The target is proteasome assembly chaperone 4 from Pteriomorphia, or possibly one domain of it: MSSMIEPQLKYHVFSDKIMDTVVNFQVLKLKDSFYVWIGSSNKLGNVTVAMPTKFSSVPSGSVLLGPSDSHCLTIAQRLAKKTGRQVFVSGTVDYNQLMLPLIEKRIGQELQNFPEKFYDPS

The starting design is a 68-residue minibinder: SEEIIIRLMEELLKVIKENSDDKEIYRTLKRQLKEVKESIGDEEKMLEIFEDFLSNIKNYFNKQLHSQ

Modelled complex:
Amino acid sequence: MSSMIEPQLKYHVFSDKIMDTVVNFQVLKLKDSFYVWIGSSNKLGNVTVAMPTKFSSVPSGSVLLGPSDSHCLTIAQRLAKKTGRQVFVSGTVDYNQLMLPLIEKRIGQELQNFPEKFYDPS
Amino acid sequence: SEEIIIRLMEELLKVIKENSDDKEIYRTLKRQLKEVKESIGDEEKMLEIFEDFLSNIKNYFNKQLHSQ
Repeated sequence: MSSMIEPQLKYHVFSDKIMDTVVNFQVLKLKDSFYVWIGSSNKLGNVTVAMPTKFSSVPSGSVLLGPSDSHCLTIAQRLAKKTGRQVFVSGTVDYNQLMLPLIEKRIGQELQNFPEKFYDPS
Repeated sequence: SEEIIIRLMEELLKVIKENSDDKEIYRTLKRQLKEVKESIGDEEKMLEIFEDFLSNIKNYFNKQLHSQ
């Protein structure tokens, strides 16, 4: 009965220690899309968006806030391809290149285990 | 683009409305959405408002997690 009063429909948070840094993740479910913030600080960071591509080998995406070479954009593009949904990725993911694949792996694990926290399956 | 920013802000405002009894955060975010729509064509101003809007949402959800 707990799901009938305050369901976990709109947001989900988790964290992991990656290469001695605690990385926090905030997921917000949207209509036919989702938003993920990734960071270890109090800063909003970059904001990017990606759309799944159906007819192109080039990922579709745009930087809404911050530098044009954002790692958030790479994450957004890969999540959009994996889920088939529009994805917004924000945060301070200017960690070294060794951390990026570990961060992506951790998001992928959460998405695999709790897909309902990112989107509605139906 | 400007359209994507506005659409995201509209969806996030809806999330706050549906999940919060805090009328002050809703009022603040609603005002910021109006301001960004009035700033179409002024990219620097739109992005400044957009950044503040997202920061407010991030901080709001941080407070909600700590209050549970």

The site lies largely on the target's strands, which present Tyr11, Leu28, Leu30, Trp37, Val47, Leu64, Leu65 and Phe88, along with a loop running from Ser41 to Leu44. The binder meets it with its first and third helices. Each step makes a swap in the incumbent, the best design so far, and is judged against it. All structures and outcomes here are computed, and none has been checked by experiment.

Q: Glu11, on the binder's first helix, lies against the target's Leu30 and hydrogen-bonds to the backbone of Lys31. Is the E11F variant predicted to be a poorer binder than the incumbent?

A: Yes, a poorer one, with no reliable placement on the target. A rigid phenyl ring cannot make that hydrogen bond, and this position may need a flexible chain with a polar tip.

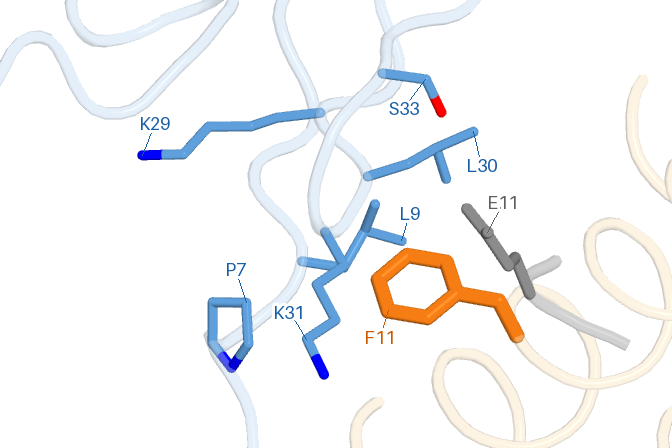
E11F near the target's Leu30 and Lys31, with the old side chain in gray, the new one in orange and target residues in blue. Each close-up shows one of several predicted models, with close polar atoms joined by dashes; some don't hold up in repeat predictions, and the text doesn't count them.

Q: The binder's Leu54, on the third helix, rests on the target's Leu44 and Val47. Consider L54I. Does it raise, lower or preserve predicted binding?

A: It lowers it, and the modelled complex becomes uncertain. Isoleucine is just as greasy as leucine but branches closer to the backbone, so shape probably matters here.

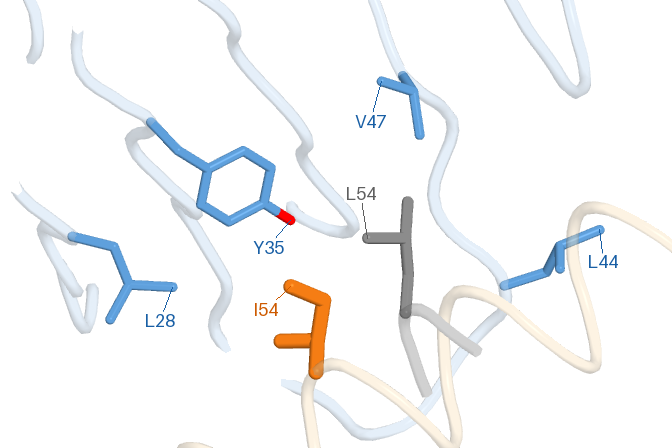
L54I with the target's Leu28, Tyr35, Leu44 and Val47.

Q: Further along that helix, Phe61 sits against the target's Tyr11 and Leu28. Is F61N expected to increase affinity?

A: No, a decrease is expected, and no convincing bound arrangement emerges. Small, polar asparagine would likely leave uncovered the nonpolar surface that the ring covers.

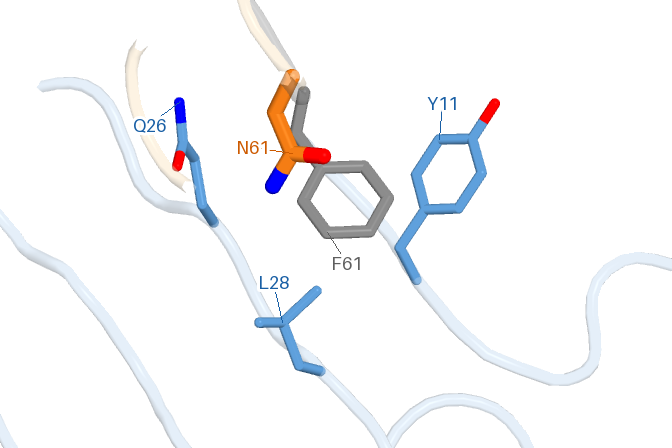
F61N, overlaid on the earlier design's pose, with the target's Tyr11, Gln26 and Leu28.

Q: The binder's Glu11 still touches the target's Leu30 and bonds to the Lys31 backbone. If we make E11R, do we lose predicted affinity?

A: No, it stays about level. Arginine keeps both contacts and adds a hydrogen bond to the target's Ser33, for no clear gain. Since either charge serves and phenylalanine does not, a long chain able to hydrogen-bond seems to be what counts. The incumbent keeps Glu11.

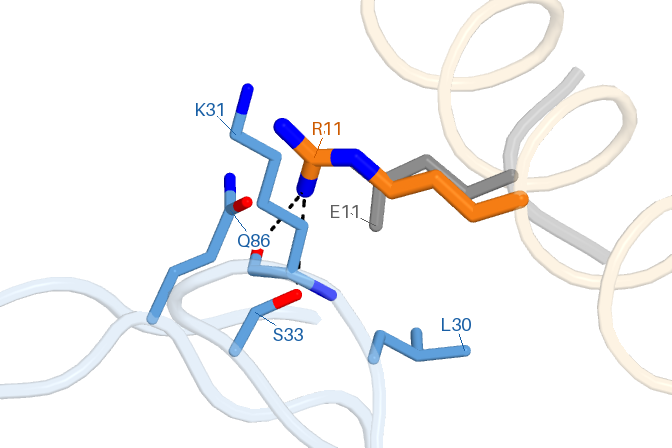
E11R with the target's Leu30, Lys31, Ser33 and Gln86.

Q: Val15, on the binder's first helix, leans on the target's Lys10. Could V15Y boost binding in the model?

A: No, it likely reduces it, and the binder has no trustworthy position. Tyrosine is much larger than valine and may not fit between the helix and the target.

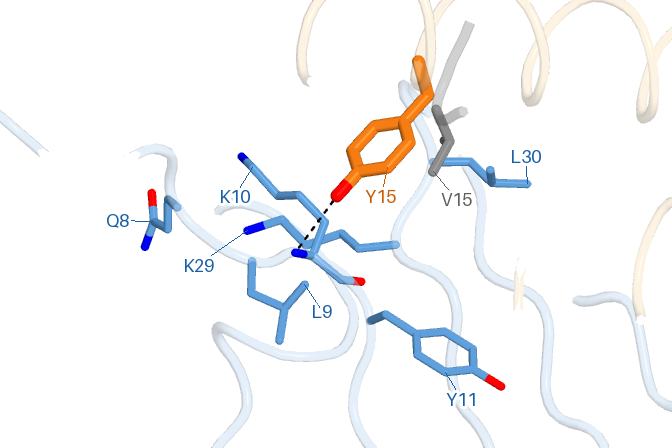
V15Y with the target's Lys10, Tyr11 and Leu30 among the nearby residues.

Q: Leu8, also on the first helix, nestles against the target's Phe88. Is the L8D variant predicted to be the better binder?

A: No, it is predicted worse, and how it would dock is unclear. Aspartate would put a charge against an aromatic face, probably giving up water with no partner to compensate.

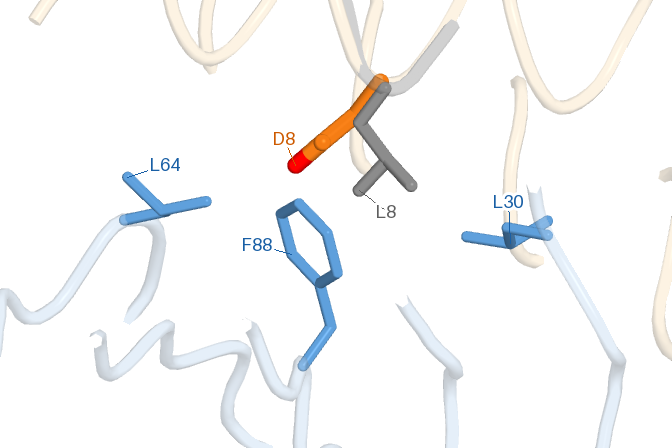
L8D, superimposed on the earlier design's pose, with the target's Leu30, Leu64 and Phe88.

Q: The binder's Lys58, on the third helix, stretches along the target's Trp37, Asn42, Lys43 and Leu44, hydrogen-bonding to both the backbone and the side chain of Asn42. Is the K58S variant a poorer binder in the prediction?

A: Yes, poorer, with no dependable model of the complex. Serine is probably too short to fill the space beside Trp37 and Leu44 that lysine's carbon chain occupies.

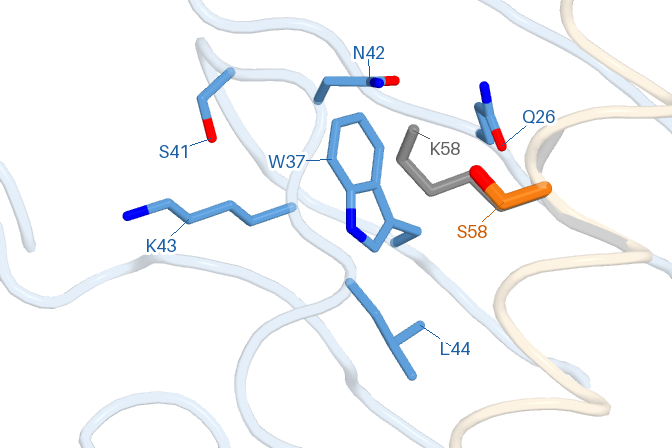
K58S, set on the earlier design's pose, with the target's Trp37 and the Ser41 to Leu44 loop.

Q: The binder's Phe50, on the same helix, presses on the target's Val47, Leu64 and Leu65. Consider F50Y. Does predicted binding rise, fall or hold?

A: It falls, and the docking is left in doubt. Tyrosine adds only a hydroxyl, but these hydrocarbon side chains offer it no hydrogen bond and perhaps no room.

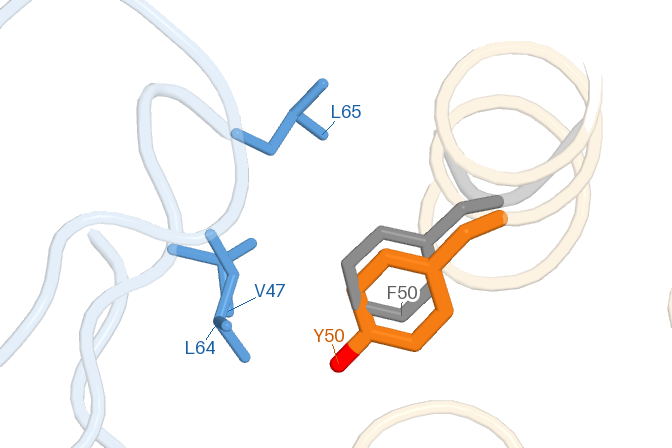
F50Y with the target's Val47, Leu64 and Leu65.

Q: Asn62, on the binder's third helix, hydrogen-bonds to the target's Gln26. Is N62Q expected to increase affinity?

A: Yes, an increase is expected, and this variant becomes the incumbent. Gln62 only grazes the target's Asn24, Gln26, Trp37, Ser41 and Asn42, while the binder's Lys58 stops packing against Asn42. These contacts do not account for the gain, though a longer amide may reach the loop more easily.

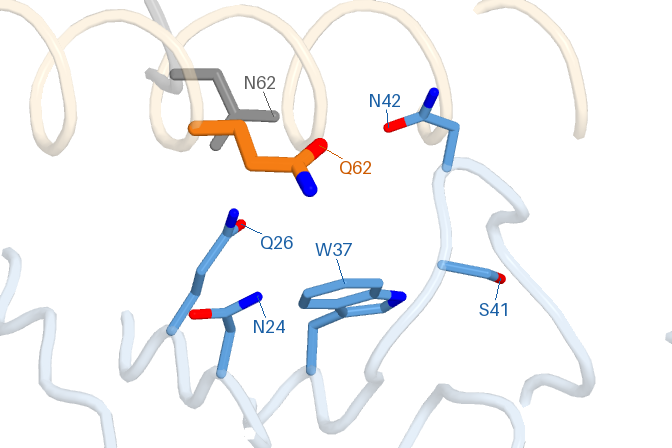
N62Q with the target's Asn24, Gln26, Trp37, Ser41 and Asn42.

Q: The binder's Leu8 lies against the target's Phe88. If we make L8P, do we lose affinity in the model?

A: Yes, predicted affinity falls sharply, and no credible complex is found. Proline lacks the backbone hydrogen that a helix relies on, so it probably distorts the first helix as well as removing leucine's contact. Like aspartate, it is a poor stand-in here.

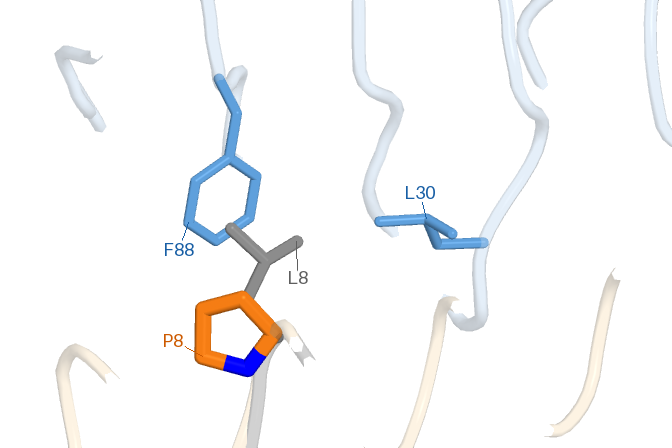
L8P, laid over the earlier design's pose, with the target's Leu30 and Phe88.

Q: In the incumbent, the binder's Lys58 contacts the target's Trp37, Lys43 and Leu44. It hydrogen-bonds to the Asn42 backbone and, through its own backbone, to Gln26. Could K58L boost predicted binding?

A: Yes, it likely boosts it a great deal, and Leu58 joins Gln62 in the new incumbent. The hydrogen bonds go, but leucine keeps the packing on Trp37, Lys43 and Leu44, and the binder's Gln62 now settles against Asn42. Taken with the serine result, this suggests that the spot rewards nonpolar bulk more than a charged tip.

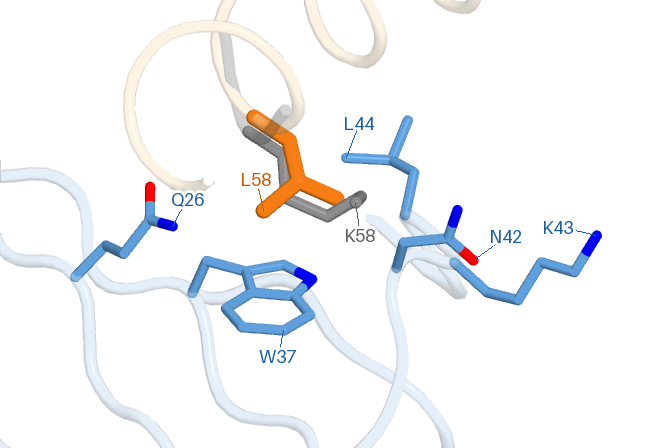
K58L with the target's Gln26, Trp37, Asn42, Lys43 and Leu44.

Q: Leu12, on the binder's first helix, meets the target's Leu28. Is the L12F variant predicted to be the better binder?

A: No, it is predicted far worse. The ring touches Leu30 and Tyr35 as well as Leu28, but the binder's Glu11 loses its hydrogen bond to the Lys31 backbone. The extra bulk may nudge the helix out of place, so wider contact need not mean a better fit.

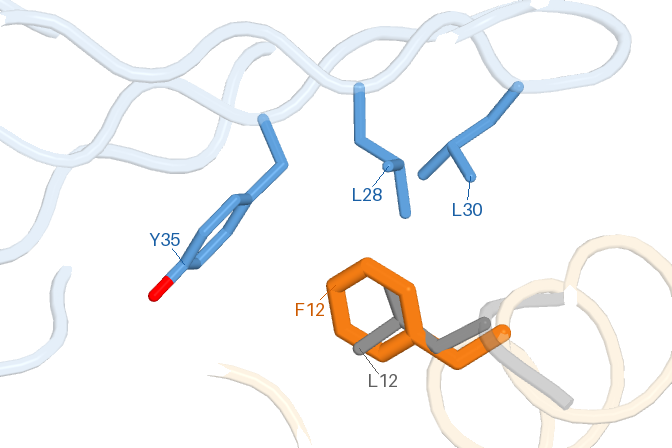
L12F with the target's Leu28, Leu30 and Tyr35.

Q: Ser55, on the binder's third helix, just brushes the target's Leu44. Is the S55W variant modelled as a poorer binder than the incumbent?

A: Yes, a poorer one. Tryptophan spreads over the target's Asn42, Lys43 and Leu44, and the binder's Leu8 picks up Tyr35, but Gln62 loses its packing on Asn42. The large ring may disturb the way the helix sits against the loop.

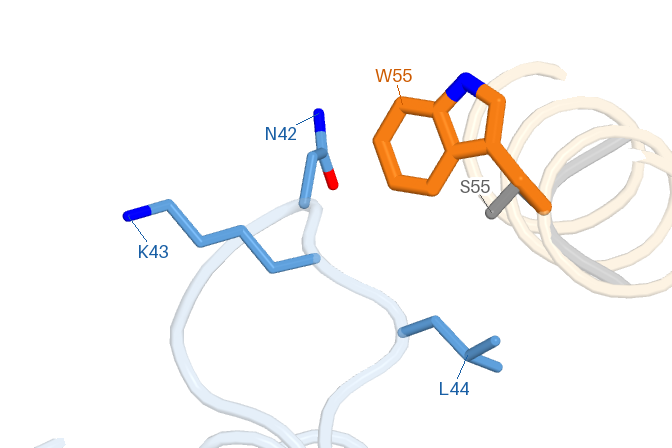
S55W with the target's Asn42, Lys43 and Leu44.

Q: The binder's Gln62 now rests on the target's Asn42 and hydrogen-bonds to the backbone of Ser41. Consider Q62E. Does it raise, lower or preserve computed affinity?

A: It lowers it steeply. Glutamate still lies on Asn42, and the binder's Asn19 gains contact with the target's Lys10, but the bond to Ser41 disappears. Glutamate has nearly glutamine's shape, yet it is charged and cannot donate a hydrogen bond. The position appears to want a neutral donor, which both asparagine and glutamine are.

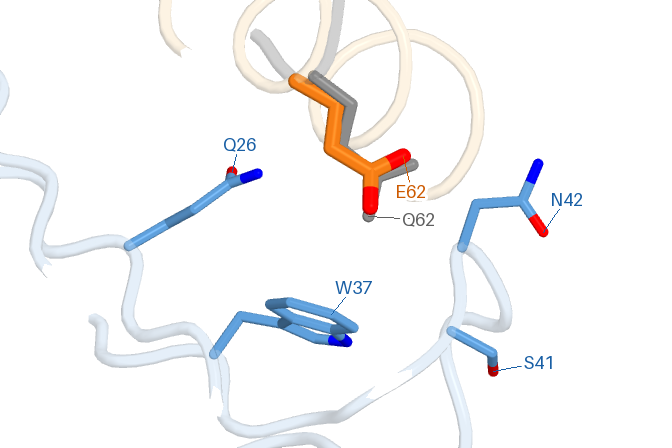
Q62E with the target's Gln26, Trp37, Ser41 and Asn42.

Q: Asn19, on the binder's first helix, makes only glancing contact with the target's Leu9, Lys10 and Tyr11 in the incumbent. Is N19V expected to increase affinity?

A: Yes, an increase is expected, and Val19 is carried forward with Leu58 and Gln62. Valine merely skims the target's Gln8 and Lys10, so the contacts leave the improvement unexplained.

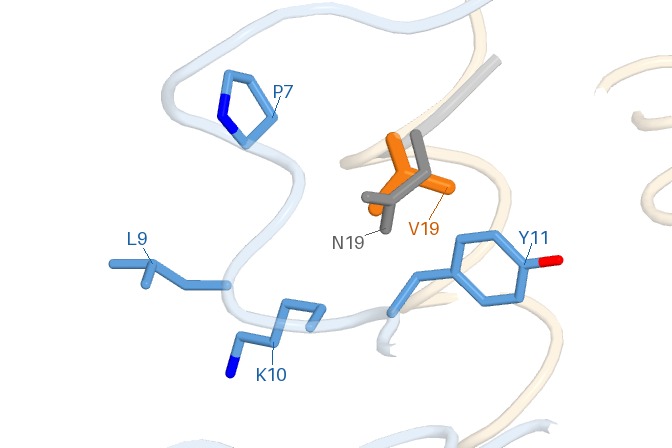
N19V with the target's Pro7, Leu9, Lys10 and Tyr11.

Q: The binder's Leu12 still sits on the target's Leu28. If we make L12Q, do we lose predicted affinity?

A: Yes, it falls by a wide margin. Glutamine still reaches Leu28, but it brings a polar amide to a greasy surface. With phenylalanine also faring badly, the position seems to need both leucine's size and its nonpolar character.

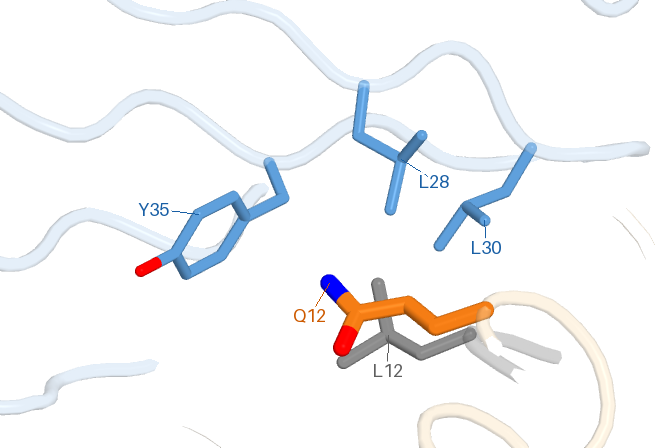
L12Q with the target's Leu28, Leu30 and Tyr35.

The best design overall carries N19V, K58L and N62Q. It is predicted to bind far better than the starting design, and its interface is modelled with confidence.

Its sequence is: SEEIIIRLMEELLKVIKEVSDDKEIYRTLKRQLKEVKESIGDEEKMLEIFEDFLSNILNYFQKQLHSQ

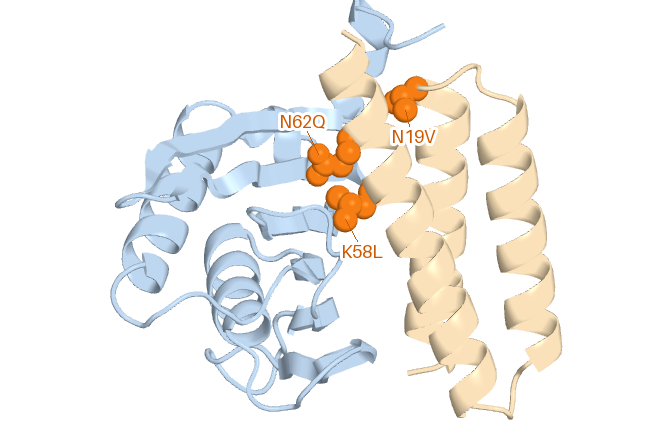
The final complex, with the target in pale blue, the binder in pale orange and the side chains that differ from the start as orange spheres.

For this target, the predictions favor closely fitted nonpolar side chains along both contacting helices. On the first, the binder's Leu8 covers the target's Phe88 and Leu12 meets Leu28. On the third, Phe50 lies on Val47, Leu64 and Leu65, Leu54 on Leu44 and Val47, and Phe61 on Tyr11 and Leu28. The largest predicted gain comes from leucine at binder position 58, against the target's Trp37 and neighboring loop. The binder's Ile4, Glu18, Leu47, Glu51 and Leu65 also make contact but are untested.

Among polar positions, the predictions favor a long hydrogen-bonding side chain of either charge at binder position 11, by the target's Lys31 backbone, and neutral glutamine at 62, by Asn42. At the edge, they prefer valine to asparagine at 19, for no evident reason.

They disfavor polar or charged replacements at binder positions 8, 12 and 61, proline at 8, serine at 58 and a negative charge at 62. They also weigh against aromatic rings at 11, 12, 15 and 55, even where these touch more of the target, and against changes as small as isoleucine at 54 or tyrosine at 50.